Interviewer: The target is a Roadblock/LAMTOR2 domain-containing protein from Verrucomicrobiae.

Target sequence: MNSPSLPTTASVFPGVDLGGTDYYREADQRAEISEELIRKHQRQDELEPGGFSSAITAALEECLALGKLDGLTIASSDGLVVAETSRLPNSEIMAAIGSVFEYVADRAQHTGIVTGVDEMTLLGSDGELAVVRYFPNLNRRFFLMSYARHRCAHRRVTNLALRKCGALLERRYGPAVA

Starting minibinder: MSAFNMTPEELQRLADASEEVLARELKRILEDSDYSRADVTATFTPSPGGYINVTIRLRLHRRRR

Structure prediction before any mutation:
Amino acid sequence: MNSPSLPTTASVFPGVDLGGTDYYREADQRAEISEELIRKHQRQDELEPGGFSSAITAALEECLALGKLDGLTIASSDGLVVAETSRLPNSEIMAAIGSVFEYVADRAQHTGIVTGVDEMTLLGSDGELAVVRYFPNLNRRFFLMSYARHRCAHRRVTNLALRKCGALLERRYGPAVA
Amino acid sequence: MSAFNMTPEELQRLADASEEVLARELKRILEDSDYSRADVTATFTPSPGGYINVTIRLRLHRRRR
């Protein structure tokens, strides 16, 4: 079976209405990024089958193995999942987590008071944990989502994932360098 | 003005306003789900470069039969 380890092209935020026209303005900005990201991704997959997808998924899995998180996902700012280690156990709540992140980040940027959001932590009453962090490079076009069914320490794992996967993302999506 | 010029009180007011909106939107998103309501508490703290970190405490209440 040669199923790609990359996630589907489905949006991280499928069908979620965040309350009116403010979040739909973002669709034009997402379209610009989405087209460029998709073209770059498709070209690299055509040229190096199993190269980037295998490498970034393996890096995520290696990081996940260091702790008790249940999953790691890398997504683009246009809502496309770039890579992930596992299927989320509750797709509705995970989609809500992604929608909340996009909403908060968009609201923060539009205040003009802060530059944006660095990190979001969601703490569920049943012990669930989600942590969303931007990769520091590539103009914050990518973010790392981590999830655990039972709250656990995440910082070591997420720090390492940002570092290792960030290097892979920069190599694939950054400016051409030697 | 950068976020580093915000007082703690100003930052807390932003967080409080976000709580109301987030709770309303999460409840709306989940209305056709197993959950009857969502309670949300948000905390914003400053981060370098004028950014913020957000902590959201979320309680989902499941429907009972």

Designer: All structures and binding outcomes here are computed, not measured.

Interviewer: Do the binder changes Glu25Arg and Arg59Met favour binding or disfavour it?

Designer: They strongly disfavour it in the prediction. In the parent, our starting design, Glu25 grazes target Asp17 and Arg59 rests against target Ser125. The mutant cannot be placed reliably, which those modest contacts don't explain.

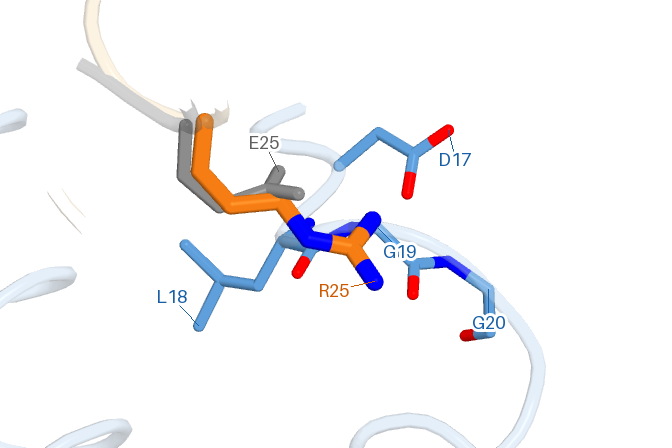
Glu25Arg is overlaid on the parent's pose near target Asp17, with the old side chain gray, the new orange and target residues blue. Dashes in these pictures mark polar contacts in a single prediction; the discussion ignores those that don't recur across predictions.

Interviewer: Which binds more tightly, the parent or a Val54Lys, Arg57Phe mutant?

Designer: The parent, by a wide predicted margin. On the binder's second strand, Val54 nestles against target Val104, Val117 and Met120, while Arg57 meets target Leu123. The mutant finds no convincing fit, plausibly because lysine brings charge into a greasy patch.

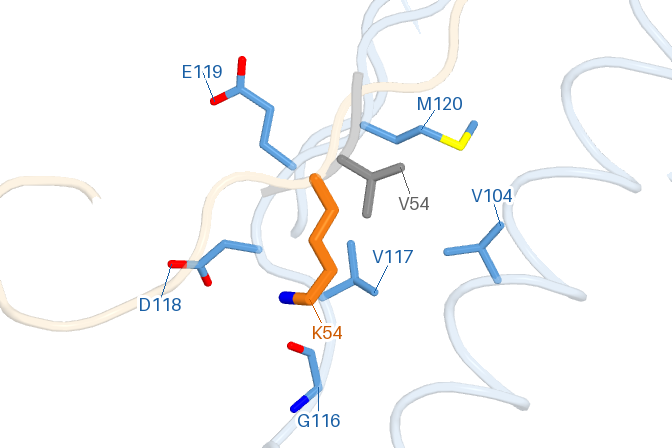
Val54Lys is overlaid on the parent's pose near target Val104, Val117 and Met120.

Interviewer: I'm considering ordering Arg28Val with Ile52Val. Is binding better or worse?

Designer: Neither; it is predicted to be about the same. Valine keeps isoleucine's contacts with target Val114 and Val117, and Arg28 had little contact to lose. The pose shifts, and binder Met6 leaves target Ile113. The parent stays.

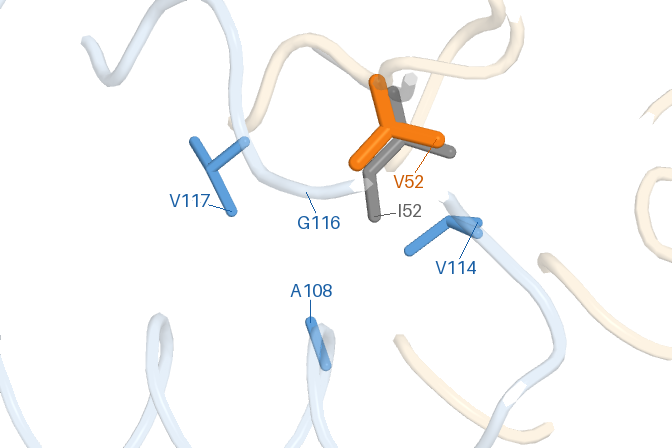
Ile52Val is shown beside target Val114 and Val117.

Interviewer: How should Glu10Gln with Tyr51Leu rank against the parent?

Designer: Level in predicted binding, so neither change is kept. Leucine loses tyrosine's hydrogen bond to target Arg140 but still covers target Thr115, Gly116 and Asp118 in a shifted pose, suggesting that bond is dispensable. Gln10 only brushes target Ile113.

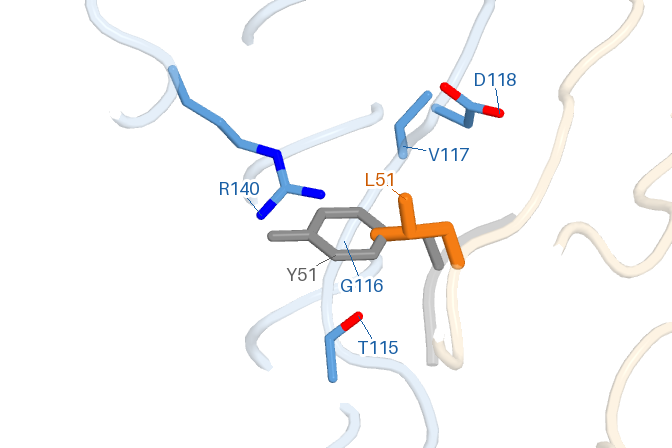
Tyr51Leu appears with target Thr115, Asp118 and Arg140.

Interviewer: Does Val21Leu with Glu25Arg help or hinder binding?

Designer: It is predicted to hinder it greatly. Val21, on the binder's helix, lies against target Tyr103, but the mutant has no dependable pose. Glu25Arg recurs, which makes it suspect, though it is never tried alone.

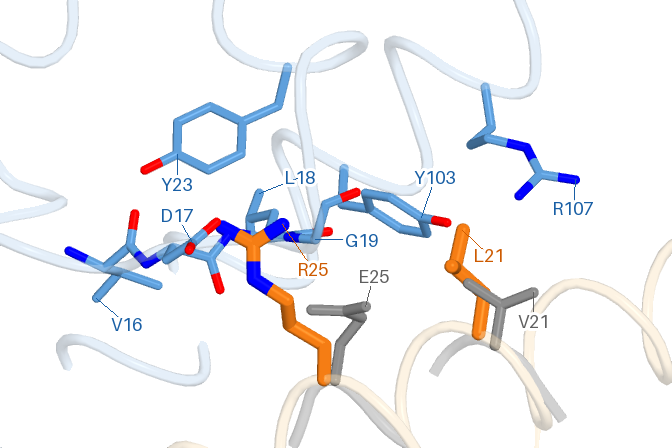
Val21Leu and Glu25Arg are overlaid on the parent's pose near target Tyr103 and Asp17.

Interviewer: Compare Val21Phe plus Ile56Val with the parent: which binds more tightly?

Designer: The mutant is predicted to, and becomes the parent. Phe21 reaches beyond target Tyr103 to Val12, Val100 and Val104. Val56 keeps its backbone hydrogen bonds and trades target Met120 for Phe101. The pose shifts, bringing binder Leu22 onto target Phe101 and binder Leu26 onto target Ile97, while the bond to target Arg140 disappears. A larger ring and a smaller strand residue may together seat the helix better.

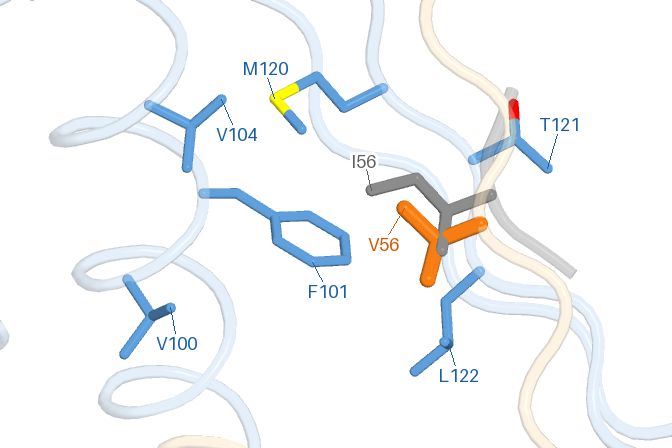
Ile56Val is shown among target Phe101, Met120 and Leu122.

Interviewer: If I order Gly50Ser with Leu60Thr, should I expect better or worse binding?

Designer: Better, by prediction, and both changes join the parent. Ser50 retains glycine's backbone hydrogen bond with target Thr115. Thr60 makes a backbone hydrogen bond to target Ser125, which leucine only skimmed. Binder Leu26, Ile29 and Tyr35 gain contacts with target Phe101, Ile93 and Gly124, respectively. Small polar residues may suit these loops flanking the strand, though their contributions can't be separated.

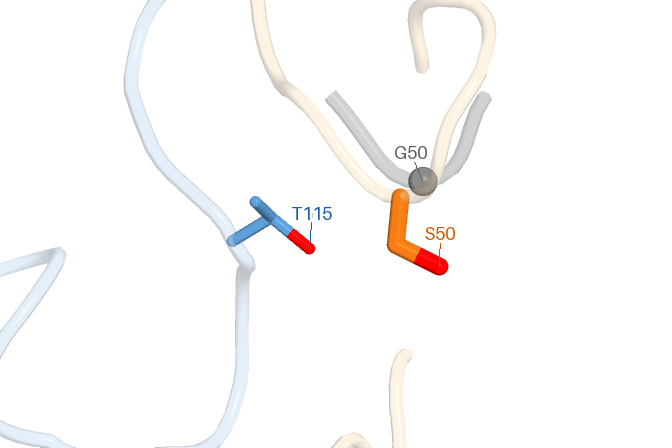
Gly50Ser appears beside target Thr115.

Interviewer: Where does Glu10Arg with Ile52Thr rank against this parent?

Designer: Far below it in the predictions, with no reliable placement. Glu10 hardly reaches target Ile113, whereas Ile52 sits against target Val114 and Val117. Since valine is tolerated at binder position 52, the similarly sized threonine's polar hydroxyl is a plausible culprit.

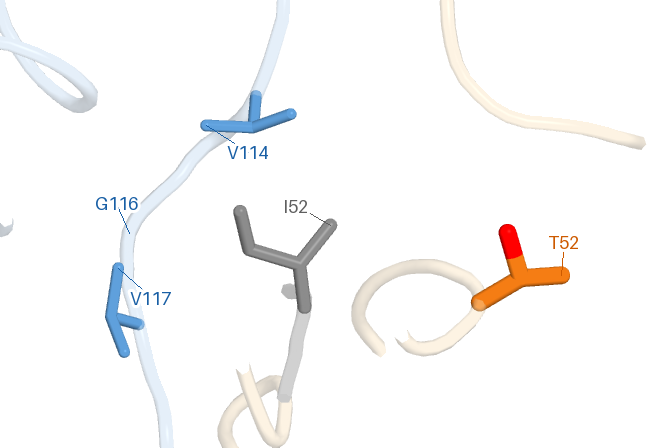
Ile52Thr is overlaid on the parent's pose near target Val114 and Val117.

Interviewer: Do Arg28Lys and Val56Ile favour binding or disfavour it?

Designer: They disfavour it, as modelled. Lys28 makes no lasting contact, and Ile56 still meets target Phe101 and Leu122, but binder Tyr35 loses its hydrogen bonds to target Ser125 and Glu128. The restored bulk at position 56 may disturb the fit farther away.

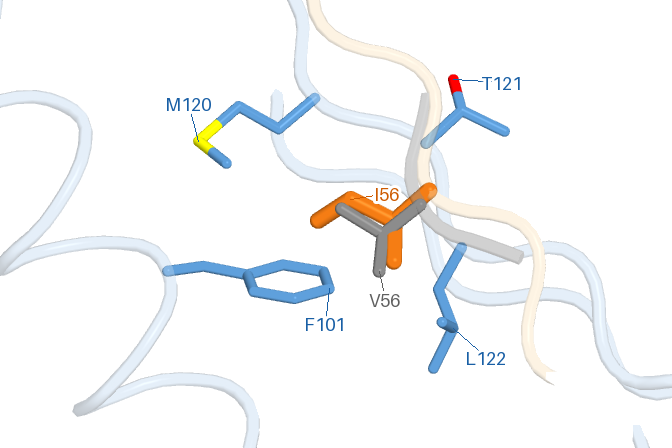
Val56Ile is drawn with target Phe101 and Leu122.

Interviewer: Which holds the target more tightly, Leu11Trp with Tyr51Val or the parent?

Designer: The parent is predicted to, by far. Leu11 grazes target Val114, and Tyr51 lies along target Thr115 through Asp118. The mutant's placement is uncertain; tryptophan may crowd the interface, or valine may cover that loop less well than tyrosine or leucine.

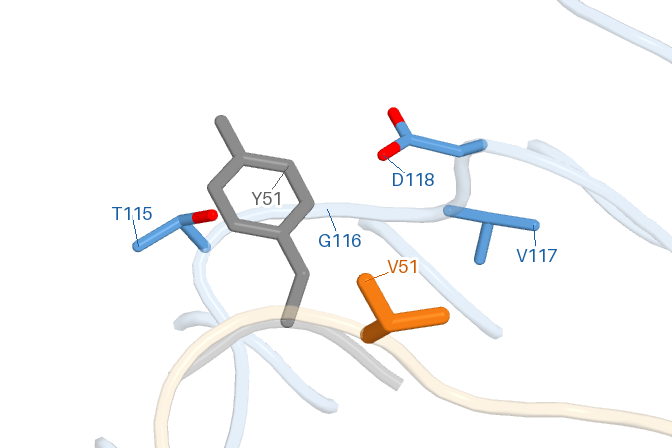
Tyr51Val appears alongside target Thr115 through Asp118.

Interviewer: Before I order Phe4Gln with Thr55Leu, does it bind better or worse?

Designer: Worse; predicted binding drops. Gln4 gives up the ring's contacts with target Val114 and Thr115. Leu55 touches target Thr121 as well as Leu123, but the binder's helix loses contacts with target Phe13, Phe101 and Ile93. Those losses apparently outweigh the gain.

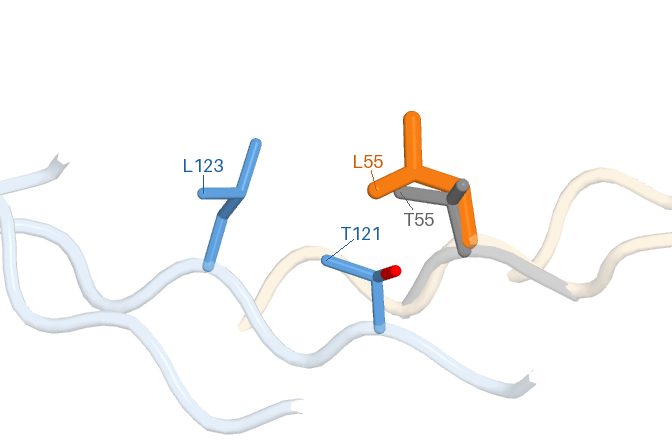
Thr55Leu is shown beside target Thr121 and Leu123.

Interviewer: How would you rank Glu10Leu with Ala17Leu?

Designer: Level with the parent in computed binding, so the parent stays. Leu10 reaches target Leu6 and Ile113, and Leu17 meets target Pro7, Thr8 and Thr9. However, binder positions 14 and 17 both leave target Phe13, so this looks like an even trade.

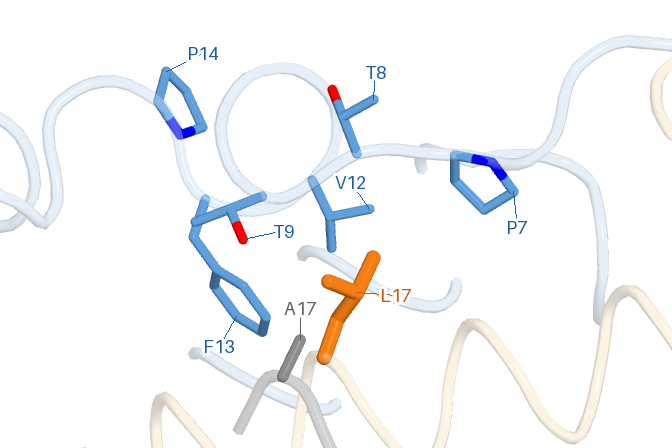
Ala17Leu appears with target Pro7, Thr8, Thr9 and Phe13.

Interviewer: Is Phe4Ala with Arg24Gln favourable or unfavourable for binding?

Designer: Unfavourable, the prediction says. Alanine loses hold of target Val114 and Thr115, while Gln24 gives up only a glancing contact with target Pro7. Both mutants lacking binder Phe4 fall behind, suggesting its ring matters, though neither isolates it.

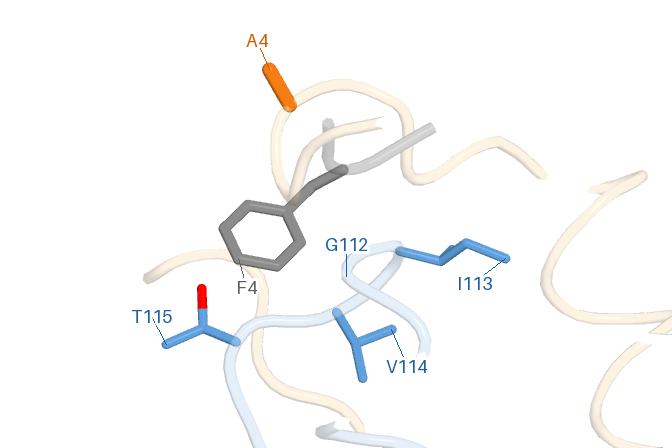
Phe4Ala is drawn near target Val114 and Thr115.

Interviewer: Between the parent and Tyr35His with Gly49Gln, which binds more tightly?

Designer: The parent, with a large predicted advantage. Its Tyr35 hydrogen-bonds to target Glu128 and the backbone of target Ser125, while Gly49 makes a backbone hydrogen bond to target Thr115. No trustworthy complex emerges for the mutant. Histidine may fall short, or the binder's loop may need glycine's flexibility.

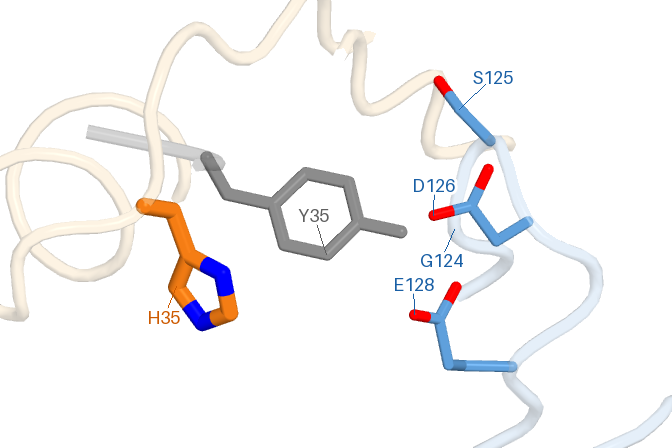
Tyr35His is shown near target Ser125 and Glu128.

Interviewer: Suppose I order Asn5Ala with Tyr35Trp. Better binding or worse?

Designer: Worse, as predicted. Tryptophan still lies against target Gly124 and Glu128, but tyrosine's hydrogen bonds vanish. Binder position 5 only skims the target either way, so the missing hydroxyl is the likelier cause.

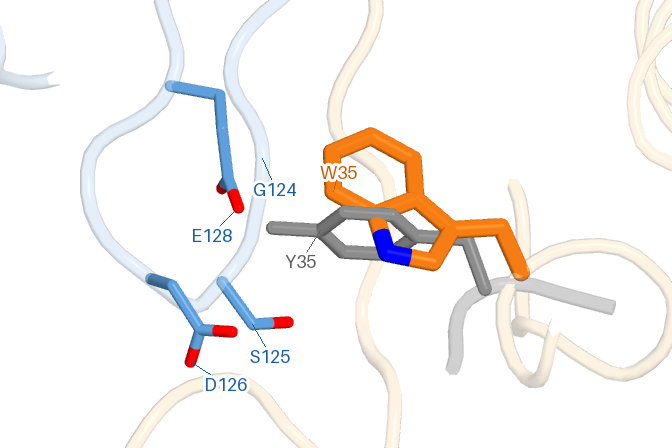
Tyr35Trp appears with target Gly124, Ser125 and Glu128.

Interviewer: Where does Glu25Ala with Leu58Ala stand against the parent?

Designer: Below it in predicted binding. Ala25 still touches target Val100. Ala58 keeps backbone pairing with target Leu123 and Ser125 but loses leucine's contact with target Leu122, and some packing elsewhere goes too. Backbone pairing apparently benefits from side-chain support.

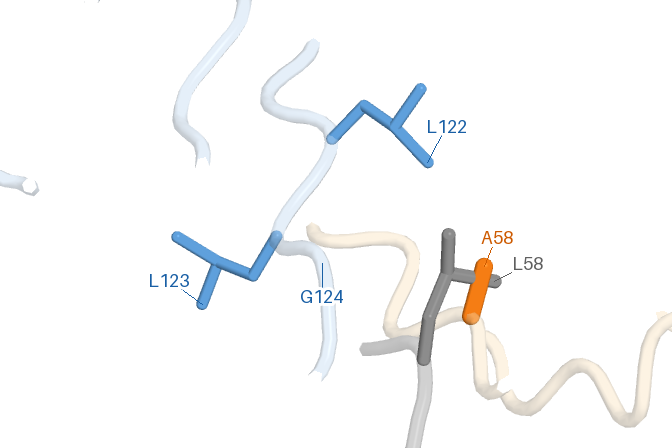
Leu58Ala is drawn beside target Leu122, Leu123 and Gly124.

Interviewer: Do Leu22Pro and Ile29Asp favour binding or disfavour it?

Designer: They heavily disfavour it in the model, leaving no credible pose. Leu22 normally meets target Phe101 and Val104, and Ile29 meets target Ile93, Ala96 and Ile97. Proline could disrupt the binder's helix, and aspartate would put charge against a nonpolar surface.

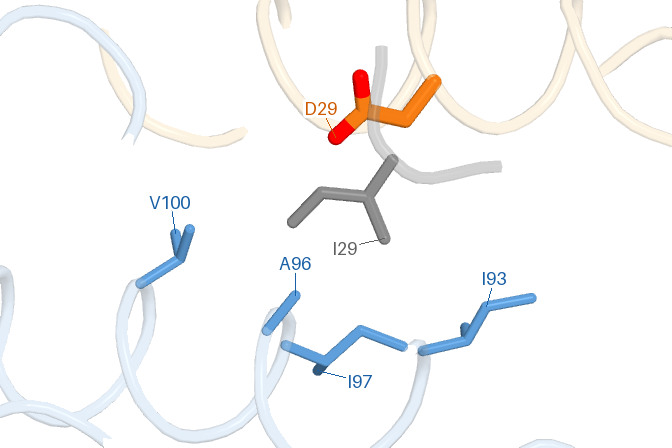
Ile29Asp is overlaid on the parent's pose near target Ile93, Ala96 and Ile97.

Interviewer: Which design is best overall?

Designer: The one carrying Val21Phe, Gly50Ser, Ile56Val and Leu60Thr, which is predicted to bind far better than the start, with a confidently modelled interface.

Its sequence: MSAFNMTPEELQRLADASEEFLARELKRILEDSDYSRADVTATFTPSPGSYINVTVRLRTHRRRR

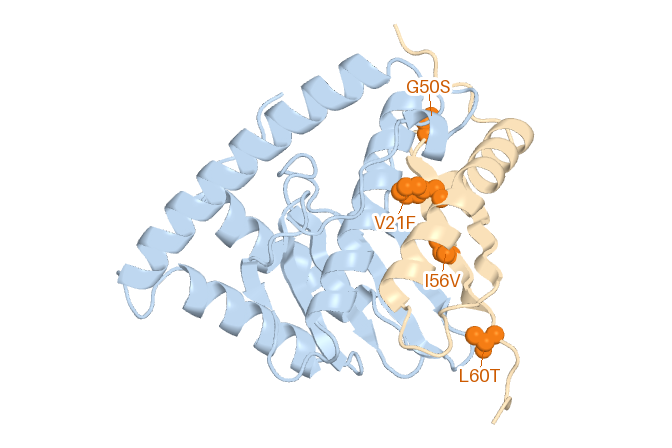
The whole complex shows the target in pale blue and the binder in pale orange, with changed side chains as orange spheres.

Interviewer: What does this target want from a binder?

Designer: The predictions favour a binder segment, positions 50 to 58, that pairs backbone to backbone along target Thr115 to Ser125. Nonpolar side chains support it: isoleucine or valine at 52, valine at 54 and 56, and leucine at 58. Alongside, the binder's helix lays Phe21, Leu22, Leu26 and Ile29 over the target's hydrophobic helical face, from Ile93 to Val104.

At the edges, they favour binder Phe4 against target Val114, binder Tyr35 hydrogen-bonding to target Ser125 and Glu128, and the small binder loop residues Gly49, Ser50 and Thr60.

They argue against polar or charged groups in the hydrophobic patches, proline in the helix, arginine at binder position 25, and trimming binder Phe4 or Leu58. Because the changes come in pairs, each single-residue preference remains an inference.